Student: Which surface of the target does this binder cover?

Tutor: Mostly loops on a peptidase inhibitor family I36 protein from Nocardiopsaceae. They present proline, valine and phenylalanine side chains and exposed backbone, bordered by charged residues.

Student: The target sequence is: MATEASLARLLAIPVAALFLGSATAAPAAAADEQPCVFDGEYQTLPTGRSIAVERCPDWSPRPDGRIPVYESPHGGTAVGWLNETGPRANWYVCQVSGARQDLSGYWNTWWALTRSDTGAWGWVNEVYFRGGGNGEADGGLAGDCPRLE

The starting binder, a helical miniprotein of 80 residues, is: MPDFDDMTNLQLFRAANAIQRDAANGKSNIPKDVIKKLKKIRDDYRENGVSVKDAAKRLRKLYKKHSKDFKKYYDKYKDQ

The predicted pose of the binder on its target:
């Protein structure tokens, strides 16, 4: 699955696809990069500073279809969730290197900053990004993360 | 002299995002018509079915045509 979103190309799985909980597929991840895109969107940090954000294609093979957002780029307990995924469902600010997280046979050490459904800012492992390979900074986000406090 | 042929597709897009952010924040000296061309490439990728590979090819061509304007972004992103 891949990926892909692995599973993303579930579209190419027309008929018999039981969406395995979206654990999926996706050939498309391994085949193509899917970069984040800035299109003029800004968000307000907890400090009050306005910061540009980018929409990054993402996916989740979890049964609930969600992406966990962690307080730290080293994992631990989620502080909230991204409740939908897709090519433009979610925005992210920047990326840093951190702990390895594994998901459905893929892994990554890159983490992207966003805001969860609870309003808490936190980190998503880029194994949830579509495209790219293991351990790669798949979305191409900036590495200069802002201070949150 | 920048050699934009040595940038990956992802690096070309990282530079594109930074260029557009800088322009949006009033921090860019790149001519507005060049920024408009960059935004067209982004929009074609996002909305008009242009693949990542083809969009990256267009970015590379644009960067080469205006290489002096884009040198600082090349220097920042070619190794990331």
């Amino acid at each position: 699955m891949a990926t892909e979103a692995s599973l993303a190309r579930l579209l190419a799985i027309p008929v018999a696809a039981l969406f395995l909980g979206s654990a999926t597929a996706a050939p498309a991840a391994a085949a193509d990069e899917q970069p984040c895109v800035f299109d003029g969107e800004y968000q307000t940090l907890p400090t009050g500073r306005s910061i540009a954000v980018e929409r990054c294609p993402d996916w989740s093979p979890r049964p609930d279809g969600r992406i966990p957002v962690y307080e730290s780029p080293h994992g631990g307990t989620a502080v909230g969730w991204l409740n939908e995924t897709g090519p433009r469902a979610n925005w992210y600010v920047c990326q840093v290197s951190g702990a390895r997280q594994d998901l459905s046979g893929y892994w990554n050490t890159w983490w992207a900053l966003t805001r969860s459904d609870t309003g808490a800012w936190g980190w998503v492992n880029e194994v949830y990004f579509r495209g790219g390979g293991n351990g790669e900074a798949d979305g191409g986000l900036a590495g200069d993360c802002p201070r949150l406090e | 002299m920048p050699d934009f042929d040595d940038m990956t597709n992802l690096q070309l897009f990282r530079a594109a995002n930074a260029i557009q952010r800088d322009a949006a924040n009033g921090k860019s000296n790149i001519p507005k018509d060049v920024i408009k061309k960059l935004k067209k490439i982004r929009d074609d990728y996002r909305e008009n079915g242009v693949s990542v590979k083809d969009a990256a090819k267009r970015l590379r061509k644009l960067y080469k045509k205006h290489s002096k304007d884009f040198k600082k972004y090349y220097d920042k992103y070619k190794d990331q």

What is our evidence?

Tutor: All structures and changes in binding here are computed, and none is confirmed by measurement.

Student: Does R42K together with D54E improve the binder's affinity?

Tutor: Yes, predicted affinity improves, and this becomes the working design. On helix 2, K42 keeps arginine's contact with target V37 and its hydrogen bond to the target's F38 backbone. It leaves target D39, which gains a salt bridge with binder K39. Binder position 54 makes no lasting contact, but the two substitutions come together, so neither earns sole credit.

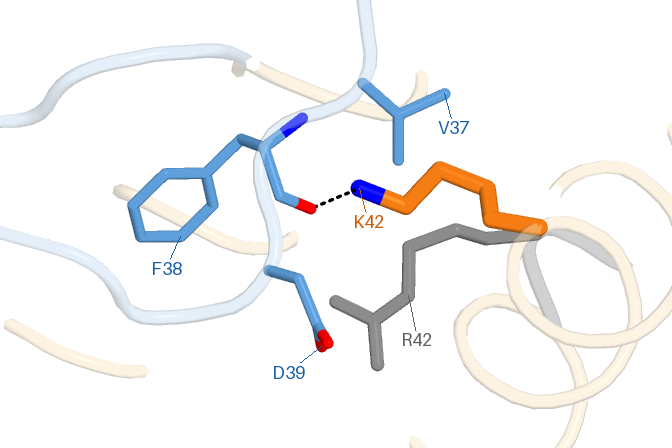
R42K beside target V37, F38 and D39, with the old side chain gray, the new orange and target residues blue. Here and below, any dashes link polar atoms that lie close in one sampled model; the discussion ignores those that don't recur across predictions.

Student: Does the N17F, R21H variant hold on as well as before?

Tutor: No, it is predicted to hold on far less well. On helix 1, N17 hydrogen-bonds to target E54 and the backbone of C36 and F38, while binder R21 pairs with that same glutamate. Losing these bonds may be responsible, but the variant has no reliable modelled placement.

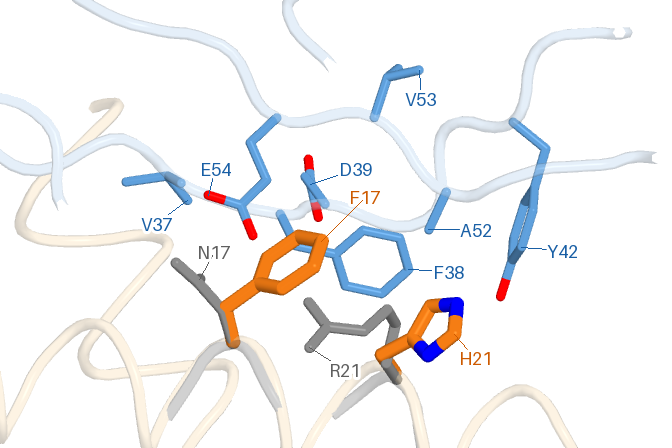
N17F and R21H laid onto the earlier pose, near target F38, A52 and E54.

Student: Would N17E be preferred over the working design?

Tutor: No, the working design is predicted to bind far better. The binder sits differently, with E17 against target G140, L141 and A142. Glutamate lacks asparagine's hydrogen-bond donor and would face acidic target E54, which probably makes the original site unsuitable.

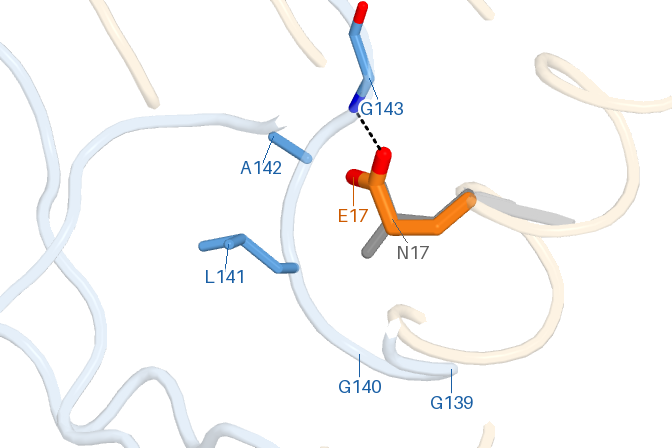
N17E near target G140, L141 and A142, with the old binder laid onto the new pose.

Student: My colleague thinks R46D binds more poorly. Is that true?

Tutor: Yes, the prediction agrees. On helix 2, R46 forms a salt bridge with target D39, though it lies near the target's positive R55 and R88. Aspartate pairs with R88 instead but puts negative charge beside D39, a plausible penalty. Binder K42 also loses contact with target V37.

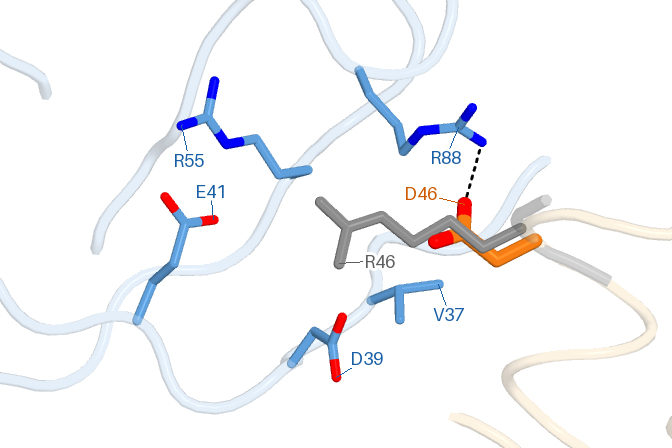
R46D among target V37, D39, R55 and R88.

Student: How does K42Y compare with the working design?

Tutor: It is expected to underperform. Tyrosine still touches target V37 but lacks lysine's hydrogen bond to the F38 backbone, suggesting that this bond matters.

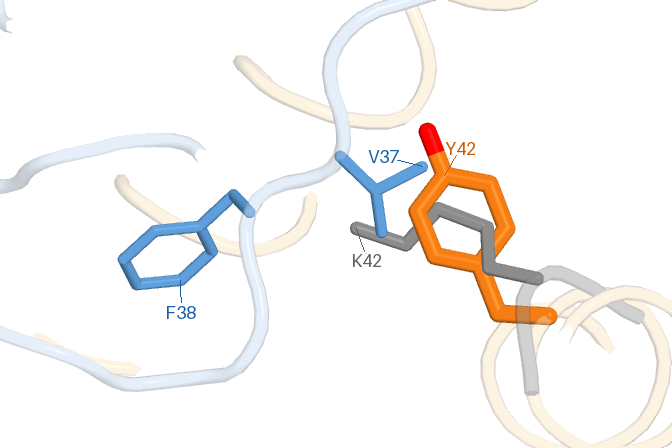
K42Y beside target V37 and F38.

Student: Does R46W sacrifice binding strength?

Tutor: No, predicted strength is preserved, though without a gain R46 stays. Tryptophan gives up the salt bridge to target D39, but removes the crowding of positive charges and rests against target R55 and P57. These effects may cancel.

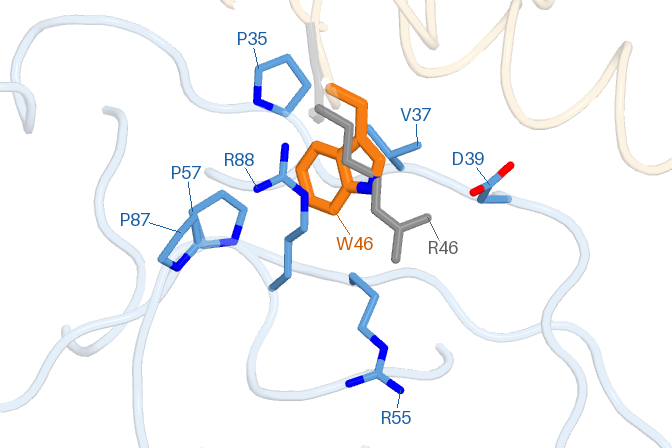
R46W among target V37, R55, P57 and R88.

Student: Does L10P improve affinity?

Tutor: No, computed affinity is steady, and L10 stays. This helix 1 leucine lies against target E33, P35, D138 and G140, whereas proline only grazes target D39 in a different binding arrangement. The contacts do not explain the tie.

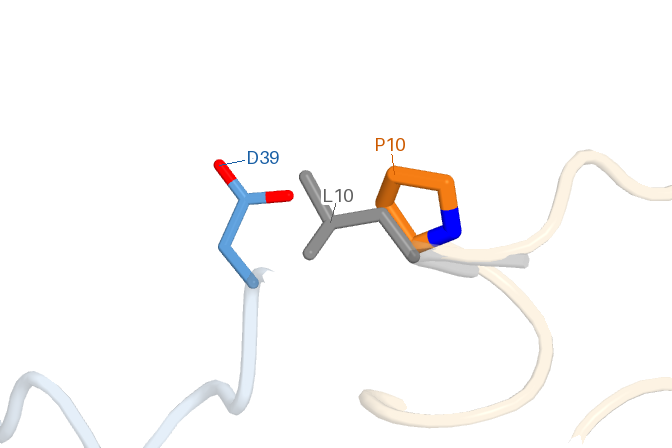
L10P near target D39, with the old binder laid onto the new pose.

Student: Does the K42P variant still hold on as well?

Tutor: No, its modelled hold is far weaker. Contact with target V37 survives, but the bond to the F38 backbone goes, as do the links from binder K39 to target D39 and binder R14 to target G140's backbone. Proline may distort helix 2, spreading the damage.

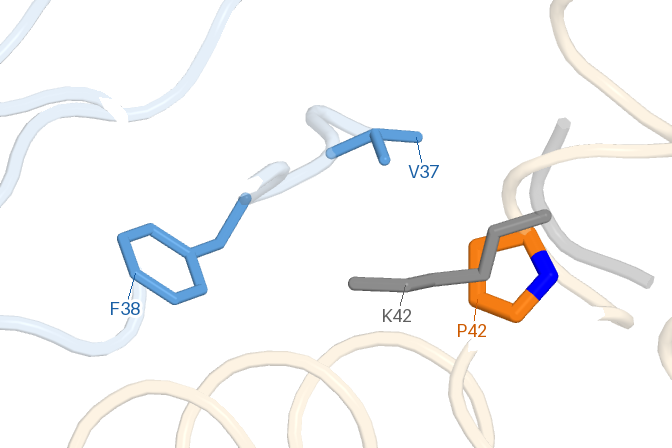
K42P beside target V37 and F38.

Student: Would Y45F be preferred for engaging the target?

Tutor: No, the working design is predicted to bind far better. Both rings sit on helix 2 against target P35 and V37, so these contacts leave the drop unexplained. The only chemical difference is tyrosine's hydroxyl.

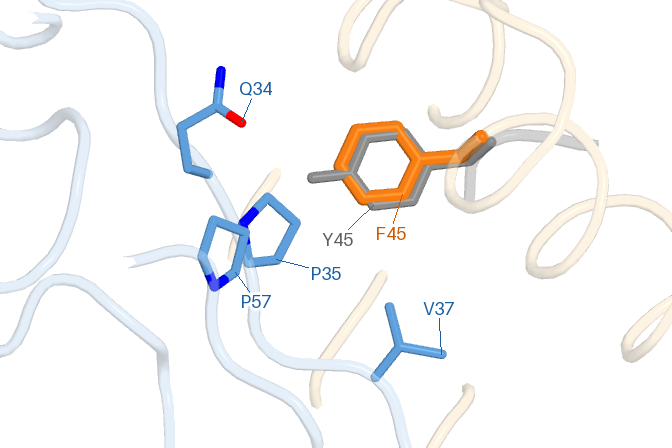
Y45F beside target P35 and V37.

Student: My colleague expects Y45T to bind more poorly than the working design. Does it?

Tutor: No, predicted binding is comparable, and Y45 stays. The binder repositions, with threonine touching target F38 and its backbone bonding to target Y42. The tie therefore does not show that threonine can do tyrosine's job at the original site.

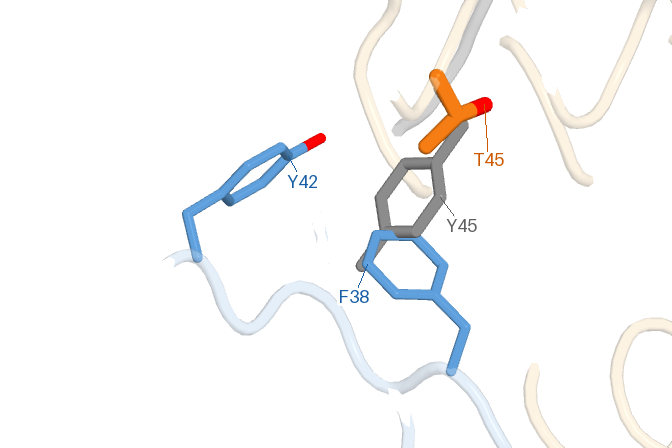
Y45T near target F38 and Y42, with the old binder laid onto the new pose.

Student: Evaluate K39R against the working design.

Tutor: It probably underperforms, by the prediction. Lysine on helix 2 forms a salt bridge with target D39, which arginine scarcely reaches. The charge is the same, so geometry seems to matter.

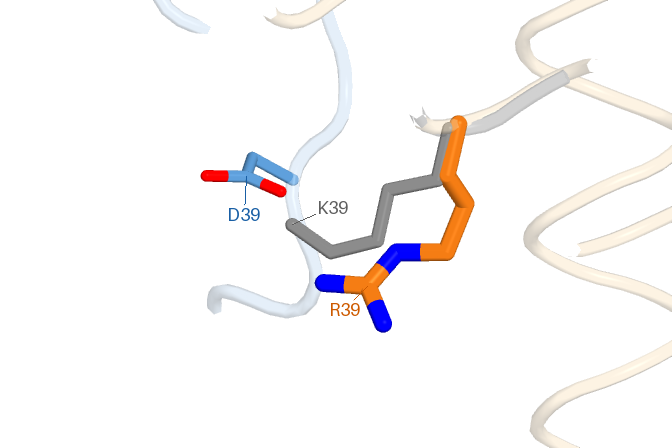
K39R beside target D39.

Student: Does R46A sacrifice strength?

Tutor: No, predicted strength improves, and A46 joins the working design. Alanine retains contact with target V37 and the backbone hydrogen bond to target R88. The bridge to target D39 goes, but binder E47 gains one with R88. A small neutral residue may suit this mixed patch, avoiding both the repulsion that arginine and aspartate meet and the bulk of tryptophan.

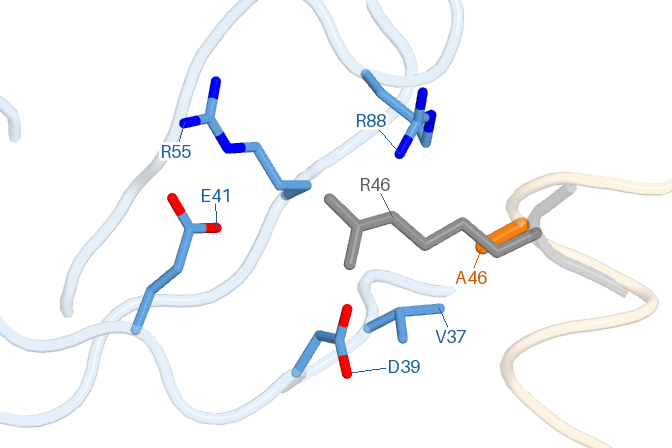
R46A among target V37, D39, R55 and R88.

Student: Does L10V with F13H improve affinity?

Tutor: No, predicted affinity drops sharply. Both original helix 1 residues cover target P35, and leucine also reaches the target's D138 to G140 loop. A shorter side chain and a more polar ring may weaken that cover, but no dependable arrangement emerges, and neither substitution can be blamed alone.

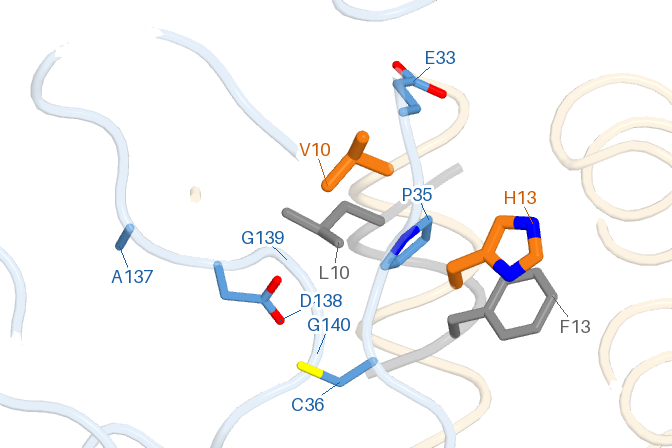
L10V and F13H near target P35, D138 and G140.

Student: Does the N25E variant hold on as well as before?

Tutor: Yes, and it is predicted to hold even better, so E25 is carried forward. On helix 1, asparagine only brushes target Y42. The longer glutamate lies against it and forms a hydrogen bond, which apparently outweighs the loss of binder R21's salt bridge with target E54.

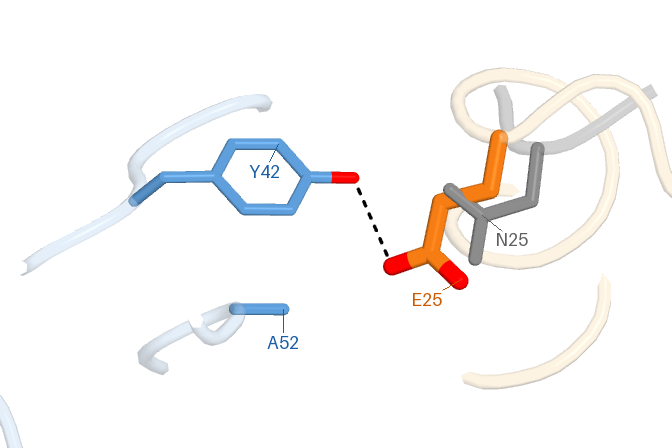
N25E beside target Y42 and A52.

Student: Would R21M be preferred over the working design?

Tutor: No, neither is predicted to bind better, so R21 stays. Methionine keeps the contacts with target F38 and A52 and adds E54, although binder L10 and R14 lose packing against target G140. Position 21 now seems to contribute more through packing than charge.

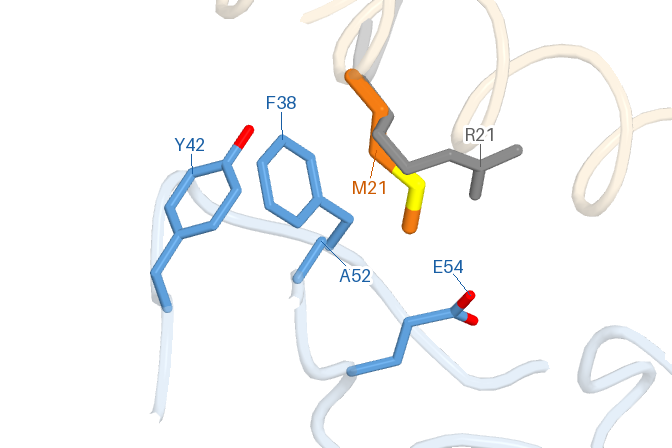
R21M among target F38, A52 and E54.

Student: Is my colleague right that R14N binds more poorly?

Tutor: Yes, computed binding is weaker. From helix 1, R14 rests on target G140 and hydrogen-bonds to its backbone. Asparagine hardly touches that loop, probably because it is too short, and the return of binder R21's bridge to target E54 does not compensate.

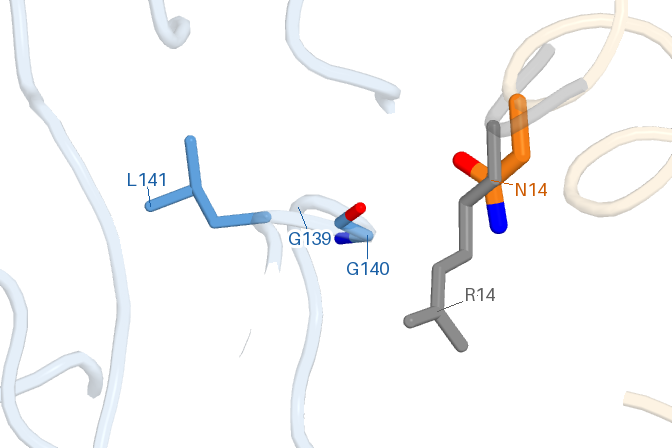
R14N beside target G139, G140 and L141.

Student: Which design ranks best overall?

Tutor: The one carrying N25E, R42K, R46A and D54E, predicted to bind far better than the start: MPDFDDMTNLQLFRAANAIQRDAAEGKSNIPKDVIKKLKKIKDDYAENGVSVKEAAKRLRKLYKKHSKDFKKYYDKYKDQ

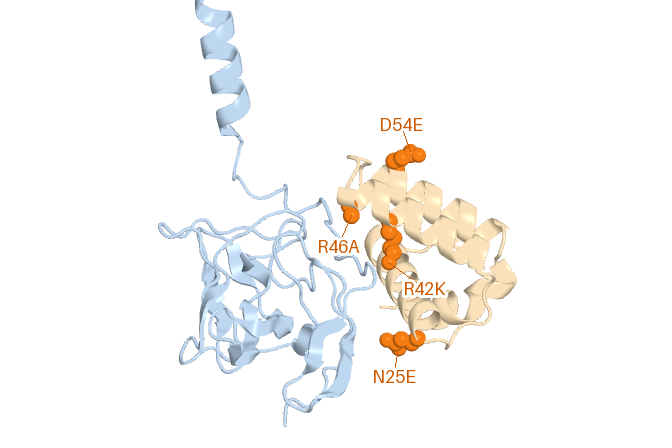
The final complex, with the target pale blue, the binder pale orange and side chains that differ from the start as orange spheres.

Student: What does this target want from a binder?

Tutor: The predictions favor covering target P35, V37 and F38 with binder L10, F13, Y45 and a long side chain, arginine or methionine, at 21. They favor hydrogen bonds to exposed target backbone from R14, N17 and K42, and in the confidently modelled final complex Y45 also bonds to the backbone of target P35. Around the edge, they favor binder E25 at target Y42, binder K39 at target D39, and a small neutral residue at 46, with neighboring E47 pairing with target R88.

They disfavor acids at binder positions 17 and 46, proline or tyrosine at 42, phenylalanine at 45, arginine at 39 and asparagine at 14, along with the pairs N17F with R21H and L10V with F13H.